A minibinder against a DoxX family protein

The starting design was a 93-residue minibinder that laid its second and third helices against a mostly helical surface of the target, a DoxX family protein from Actinomycetes. Every structure and outcome here was computed, and none was measured at the bench.

Target sequence: MSTRTTSIIRSRGLSLARWVPVAAVLAETAVGAYWDLARISYVRESFDHLGYPMYFATILGGAKTAALVAILTPGHPRTKEWAYAGLVFVYGGAAVSHMAAGDGPDKWAAPLFFTAATFAARARLPRGGSTTTVPRALGGTRRLPQHP

Starting design: SPELLSHLRKLAARERIVEKGVPKAKKVISKLTELIDAGGSDPEKAAELIDAAADLFADFDREIAEAREEEGVDFSEDEQVLVYGLIIFEALA

Computed backbone of the complex, before any changes:
């Protein structure tokens, strides 16, 4: 097995691990913000089922939009922390809401996945004045702490 | 001004990376759509999606590294997230 082939396979695995959570969160938050603000039929039906007032869709859509802007604006690490925390609450809250409504995994698994993806995406954020948390050690790819 | 020239070089590198990334991101979206249309459990379609995603992300990391090594343009982690977001949003449009 050549050293070059092993390096290419590892590089692709590292790139997937690096960017899948970021891509998932950015895409879901953008699409979800649009769906919430437009109050598409899926959103209206879900809110009706969960017992949420419809104006909450505008609140969530606006909050998702604000978080997206914060995440995409370079710098401002404290603002990004708040944005990620808000998204964890939004996606985690959706998972819990479905569980509380008695829904099965077909309804709460995706929100739970995006909650986990939001935590993983946040781990890439440079910490202002805090030490970096322990690197991911499990999951088939090894990521060193991103400190030189 | 050296500062303005540096900024313009970074903007040019950013635009180039986005331009290269958008077709690959559209391919990822296409493969995702194909998997969903097949019912979400087709292993061949899932493998095609994973391969397209790996190509997009590895190409992005390579382009960032080439900008640093060949053009002297360094993108911070936050700036990389911005560039990647631009690729995603352009591909979705």
């Amino acid at each position: 097995m050549s050293t070059r082939t092993t390096s290419i396979i590892r590089s692709r695995g590292l790139s997937l691990a690096r960017w899948v959570p970021v891509a998932a969160v950015l895409a879901e938050t953008a699409v979800g913000a649009y769906w919430d603000l437009a109050r598409i039929s899926y959103v209206r039906e879900s809110f009706d089922h969960l017992g949420y007032p419809m104006y909450f869709a505008t609140i969530l859509g606006g909050a998702k939009t604000a978080a997206l802007v914060a995440i995409l604006t370079p710098g401002h690490p404290r603002t990004k922390e708040w944005a990620y925390a808000g998204l964890v609450f939004v996606y985690g809250g959706a998972a819990v809401s479905h569980m509380a409504a008695g829904d099965g995994p077909d309804k709460w698994a995706a929100p739970l996945f995006f909650t986990a993806a939001t935590f993983a995406a946040r781990a890439r954020l440079p910490r202002g004045g805090s030490t970096t948390t322990v690197p991911r050690a499990l999951g088939g790819t090894r990521r060193l702490p991103q400190h030189p | 001004s050296p500062e303005l020239l540096s900024h313009l070089r970074k903007l040019a590198a950013r635009e180039r990376i986005v331009e290269k990334g958008v077709p690959k991101a559209k391919k990822v979206i296409s493969k995702l759509t194909e998997l969903i249309d097949a019912g979400g459990s087709d292993p061949e379609k899932a493998a095609e999606l994973i391969d397209a995603a790996a190509d997009l992300f590895a190409d992005f990391d390579r382009e960032i590294a080439e900008a640093r090594e060949e053009e002297g343009v360094d993108f911070s982690e936050d700036e990389q997230v911005l560039v990647y977001g631009l690729i995603i949003f352009e591909a979705l449009a």

From the binder's second helix, Phe57 lay among target Ser15, Leu16, Trp19, Val20 and Ala23, while Asp51 paired with target Arg12. The third helix set Tyr84, Ile88 and Phe89 on largely nonpolar surface, and its acidic residues 77 to 79 met the target's basic side chains and Pro74 loop. This design was the first parent sequence, the best so far on which each candidate was built.

With Ala54Trp and Leu82Phe, the complex was predicted to form far less readily. Ala54 had sat against target Arg12 and Leu16, and Leu82 against target Leu72 and Pro74. The candidate could not be placed reliably, perhaps because an indole would not fit where a methyl group had been.

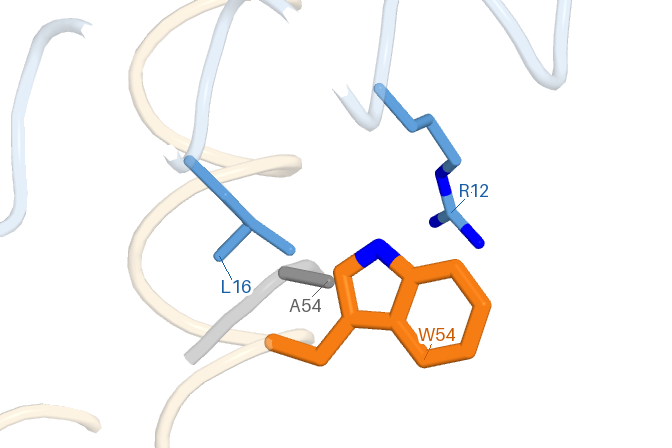
Ala54Trp is shown with the old side chain in gray, the new one in orange, and target Arg12 and Leu16 in blue. Dashes in these pictures mark polar contacts in a single prediction; some don't hold up in repeat predictions, and the text doesn't count them.

Asp61Leu with Asp78Tyr was a large predicted loss for binding. Asp61 had hydrogen-bonded to target Ser15 and Trp19 and paired with Arg18, while Asp78 had touched target Pro74 and Lys80 and hydrogen-bonded to the Gly75 backbone. No trustworthy pose emerged, plausibly because both carboxylates had lain in polar sites that the replacements could not satisfy.

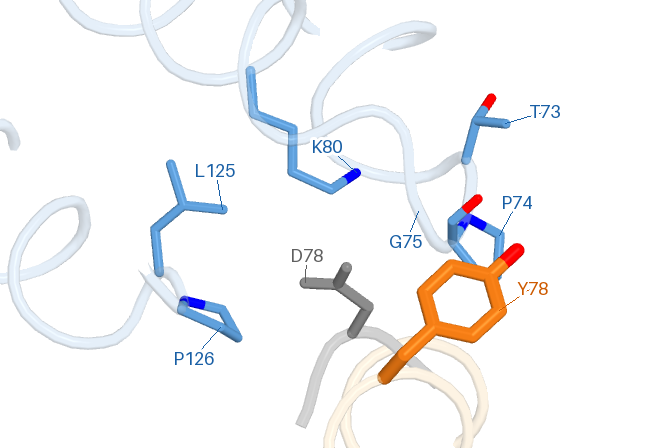
Asp78Tyr is overlaid on the parent's pose beside target Pro74, Gly75 and Lys80.

Following Phe57Ile and Asp78Ser, the target was expected to be bound far worse than by the parent sequence. The binding mode became uncertain. Isoleucine probably could not cover the ring's footprint around target Trp19, and serine may have been too short to reach target Gly75.

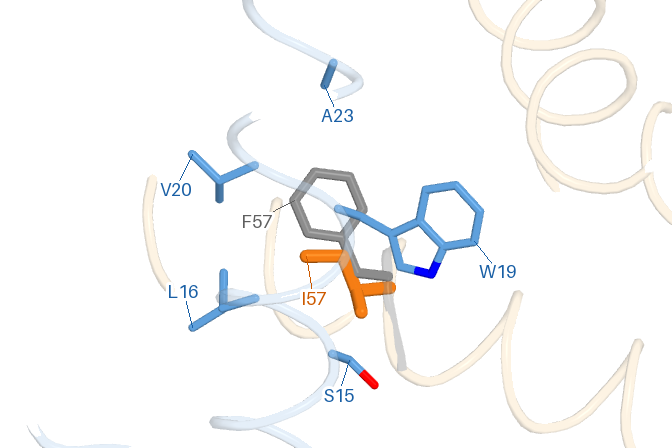
Phe57Ile is superimposed on the parent's pose among target Ser15, Leu16, Trp19, Val20 and Ala23.

Where Ala54Trp and Gln80Val were made, modelled affinity fell steeply. Gln80 had hydrogen-bonded to target Arg18 and leaned on Trp19, and a valine side chain offers no such bond. As with the earlier tryptophan at 54, no dependable pose resulted, although neither candidate isolated that substitution.

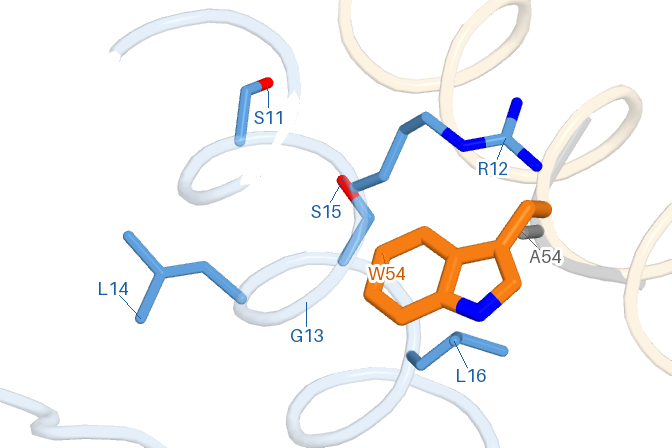
Ala54Trp is laid onto the parent's pose near target Arg12, Ser15 and Leu16.

Given Ala53Val and Ile88Lys, the binder was predicted to form its complex much less readily. Ala53 had only grazed target Leu16, whereas Ile88 had rested on target Ala23 and Leu26. Burying a charge on that nonpolar patch would be costly, which may explain why no convincing arrangement was found.

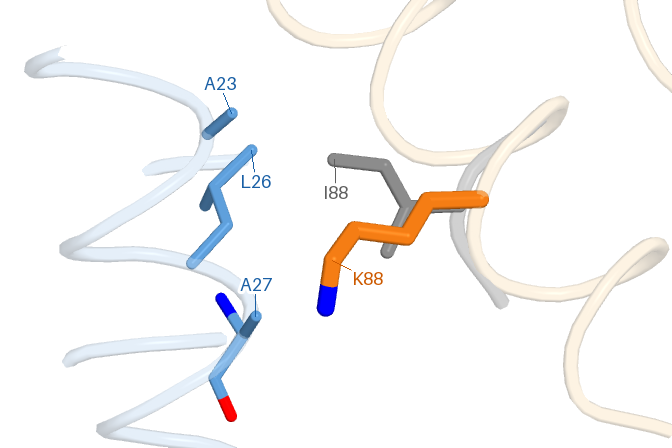
Ile88Lys is overlaid on the parent's pose with target Ala23, Leu26 and Ala27.

Phe57Pro with Tyr84Thr amounted to a heavy loss in computed binding. Both rings had contacted target Trp19 and Ala23, and Tyr84 had also reached Val22. The candidate had no well-defined pose, consistent with removing much of that packing while putting a proline into the second helix.

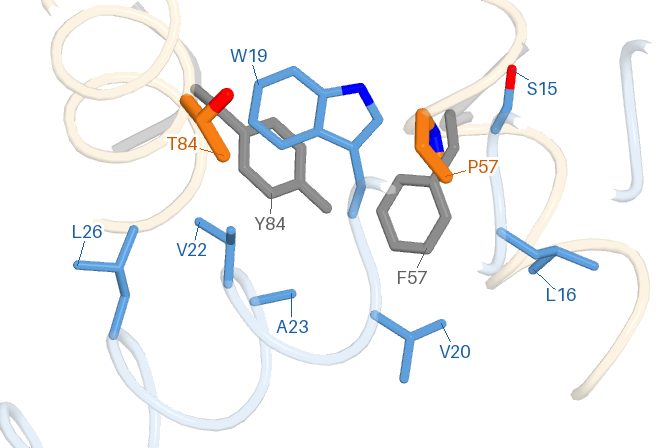
Phe57Pro and Tyr84Thr are superimposed on the parent's pose around target Leu16, Trp19, Val22 and Ala23.

After Val81Arg and Phe89Leu, the target was predicted to be held far more weakly than by the parent. Val81 had brushed target Trp19, Val22, Leu26, Ile71 and Leu72, a greasy setting for arginine. Phe89 had spanned target Ala30, Leu68 and Leu72, possibly too wide a patch for leucine. Either change might account for the uncertain placement.

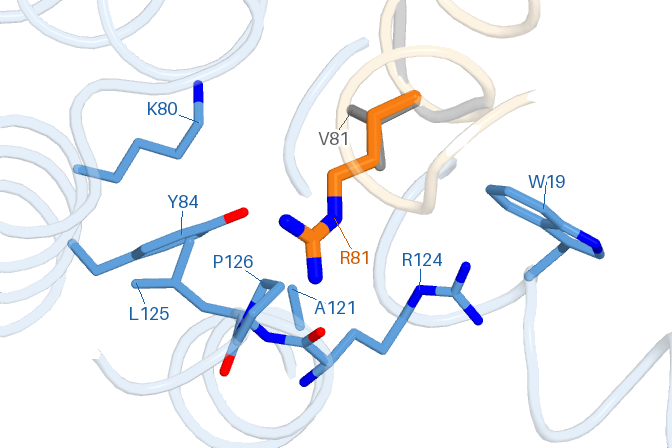
Val81Arg is laid onto the parent's pose near target Trp19, Lys80 and Arg124.

With Val83Ile and Tyr84Phe in place, predicted affinity climbed sharply. Position 83 made no persistent target contact before or after, and Phe84 kept the tyrosine's partners, target Trp19, Val22 and Ala23. Binder Ile88 lost touch with target Leu26. Shedding a hydroxyl may have suited the nonpolar surface, but the contacts did not explain the gain or separate the substitutions. Both were carried into the new parent sequence.

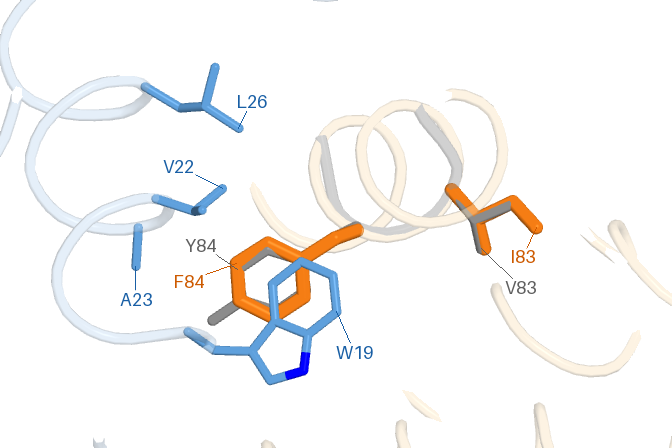
Tyr84Phe and Val83Ile are shown with target Trp19, Val22, Ala23 and Leu26.

When this parent took Phe57Ile and Asp78Thr, its complex was expected to form far less readily. The ring against target Trp19 and the carboxylate at target Gly75 were again removed together, and again the binder could not be positioned with confidence. Which mattered more remained unresolved.

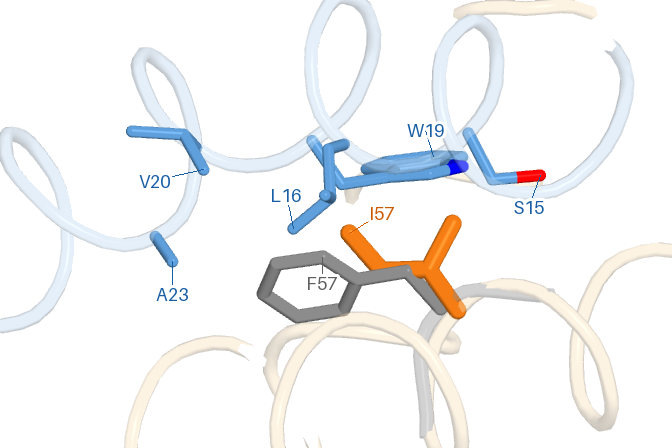
Phe57Ile is overlaid on the parent's pose beside target Leu16, Trp19, Val20 and Ala23.

Leu8Glu with Leu82Tyr was roughly binding-neutral in the prediction. Position 8, in the first helix, had no lasting target contact in either form. Tyr82 kept target Pro74 but gave up the leucine's contact with Leu72, suggesting some tolerance there. Neither substitution was kept.

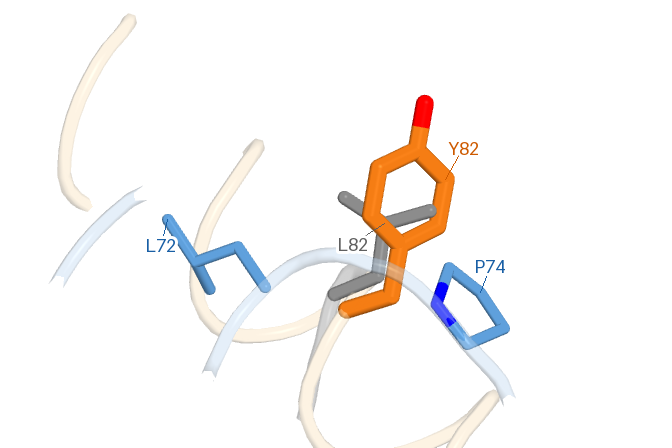
Leu82Tyr is shown beside target Leu72 and Pro74.

Following Ala58Pro and Phe89Asp, the modelled hold on the target was far worse than the parent's. Phe89 had covered target Leu26, Ala30, Leu68 and Leu72, and aspartate, a poor match for such residues, engaged none consistently. Pro58 pressed on target Arg12 and Ser15, which alanine had only skimmed. Target Arg12 traded its salt bridge with binder Asp51 for a hydrogen bond to the Ala54 backbone, so disturbance in both helices may have contributed.

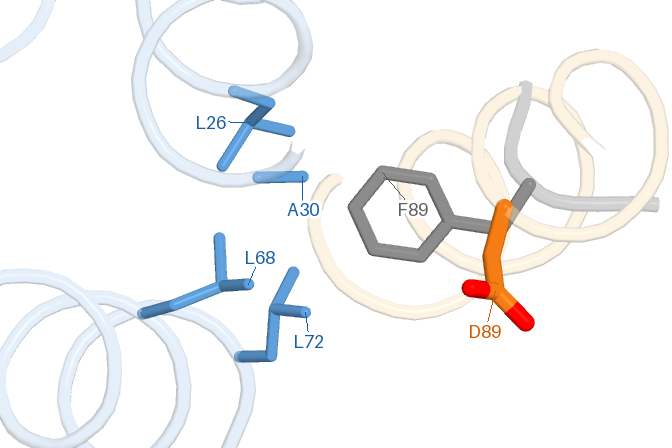
Phe89Asp is shown with target Leu26, Ala30, Leu68 and Leu72.

Where Glu79Val and Gly85Trp were introduced, computed affinity dropped a long way. Glu79 had rested on target Pro74, and Gly85 had lain just within reach of target Leu26 and Leu72. No reliable pose remained, possibly because tryptophan wedged the helices apart where glycine had allowed a close approach.

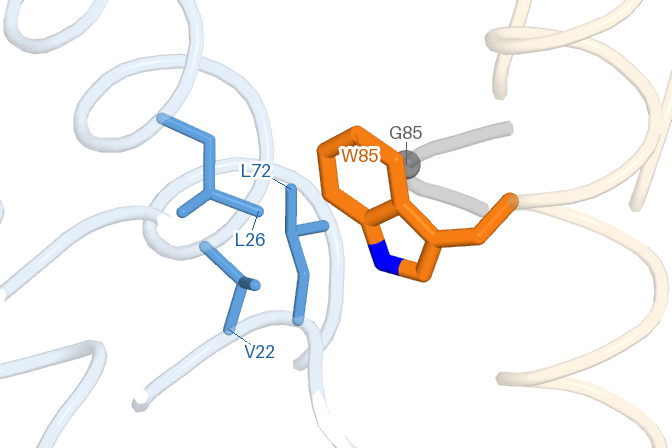
Gly85Trp is shown with target Val22, Leu26 and Leu72.

With Asp78Ser and Val81Met, the complex was predicted to assemble much less readily. Ser78 lost the hydrogen bond to target Gly75 and the packing on Pro74. Met81 lay against target Arg124, whereas valine had contacted Trp19. The binder shifted, and its Ile88 left target Ala23, suggesting that the original residues had helped keep the third helix in register.

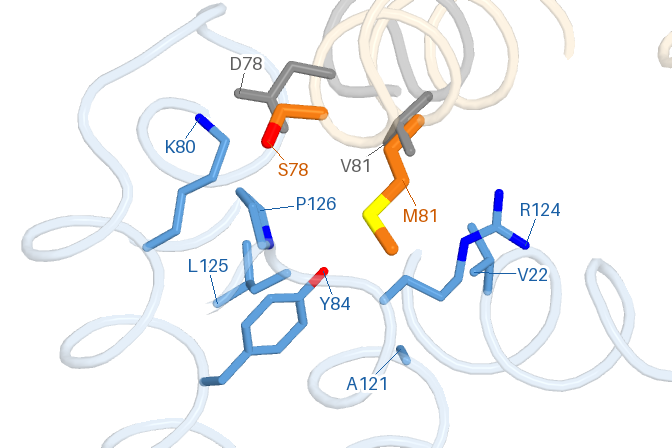
Val81Met and Asp78Ser are shown near target Val22, Lys80, Arg124 and Pro126.

Leu11Pro with Phe84Leu was a predicted gain for binding. Position 11 made no sustained target contact either way. Leu84 retained target Trp19 and Ala23 but released Val22, which binder Val81 picked up. Binder Ile88 gained target Leu26 and Ala27, while Phe89 lost Leu26. The smaller leucine may have let the helix settle better, though an indirect effect of the proline could not be excluded. This candidate became the parent sequence.

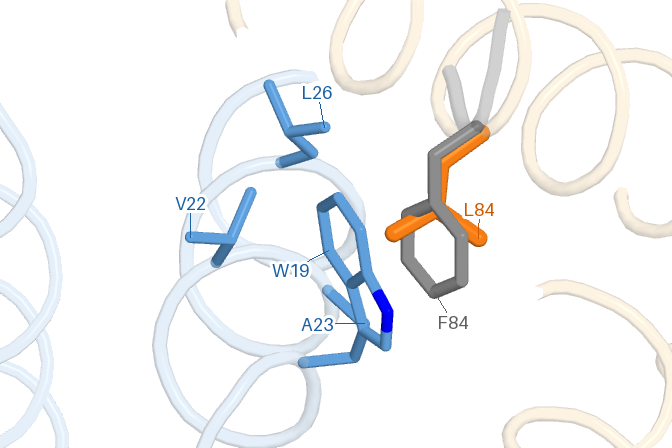
Phe84Leu is shown against target Trp19, Val22, Ala23 and Leu26.

After Arg9Lys and Val81Thr, the target was expected to be bound about as well as by the parent. Neither residue at 9 engaged the target steadily. Thr81 exchanged valine's packing on target Val22 for glancing contacts, and binder Asp78 lost its salt bridge to target Lys80. Threonine's similar shape probably made it tolerable, but the parent was retained.

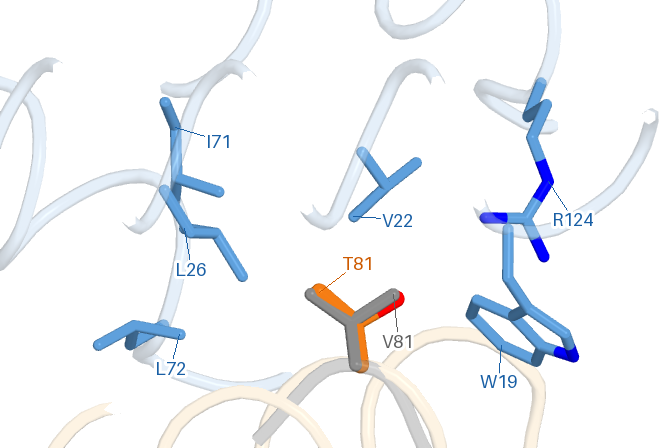
Val81Thr is shown among target Trp19, Val22, Leu26, Ile71, Leu72 and Arg124.

Once Glu77Pro and Asp78Tyr were made, predicted affinity fell sharply. Glu77 had formed salt bridges with target Arg18 and Arg124, and Asp78 had held target Gly75 and Lys80. In a displaced pose, both new residues lay against target Pro126, with Tyr78 hydrogen-bonding to its backbone and touching Lys80. These contacts apparently could not repay the lost charge pairs and the packing surrendered by binder Glu79, Ile88 and Leu92.

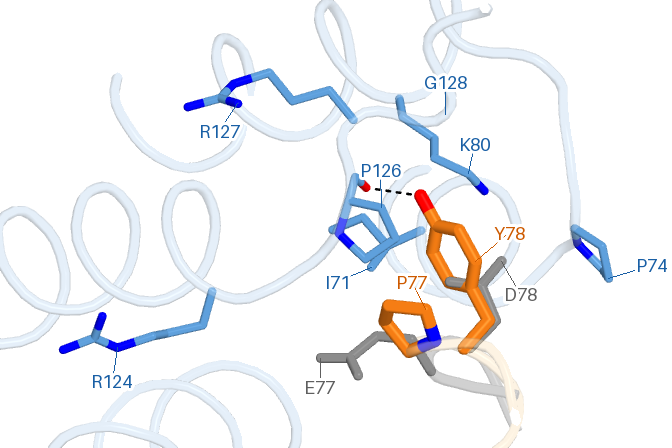
Asp78Tyr and Glu77Pro are shown with target Pro74, Lys80, Arg124 and Pro126.

Given Phe57Tyr and Leu82Phe, the complex was predicted to form less readily. Tyr57 kept all of phenylalanine's partners, position 82 moved from target Pro74 to Leu72, and binder Leu92 lost target Ala27. A hydroxyl in a mostly nonpolar site or the altered packing along the third helix could have been responsible.

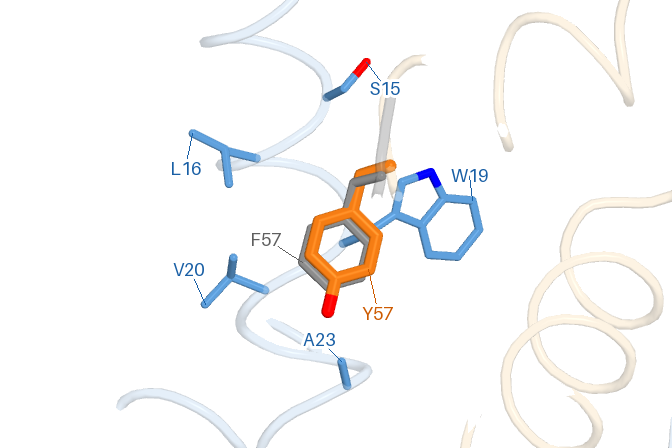
Phe57Tyr is shown among target Ser15, Leu16, Trp19, Val20 and Ala23.

The best design overall carried Leu11Pro, Val83Ile and Tyr84Leu, the last reached by way of phenylalanine. It was predicted to bind far better than the start, with a confidently modelled interface.

Final design: SPELLSHLRKPAARERIVEKGVPKAKKVISKLTELIDAGGSDPEKAAELIDAAADLFADFDREIAEAREEEGVDFSEDEQVLILGLIIFEALA

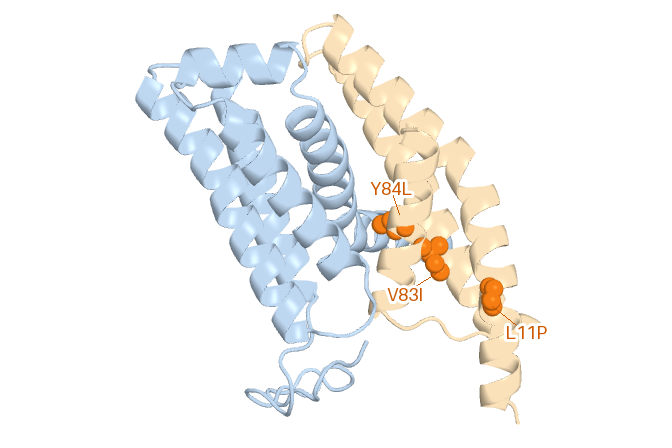
The final complex is shown with the target in pale blue, the binder in pale orange, and the side chains changed by Leu11Pro, Val83Ile and Tyr84Leu as orange spheres.

Since substitutions always came in pairs, the preferences at single positions were inferences. The predictions favored a nonpolar binder face, with Phe57 and Phe60 on target Trp19, leucine or phenylalanine at 84 beside them, and Ile88, Phe89 and Leu92 covering the target from Ala23 to Val31 and across to Leu68 and Leu72. Around that face they favored polar anchors: Asp51 for target Arg12, Asp61 for target Ser15 and Trp19, Glu77 for target Arg18 and Arg124, Gln80 for target Arg18, and Asp78 for target Gly75 and Lys80. Binder positions 54 and 85 seemed best kept small and 81 compact, while 82 allowed some latitude. The predictions disfavored candidates that put charge on the nonpolar patch, shrank the rings at 57 or 89, removed the acidic anchors, or placed proline in the two contacting helices.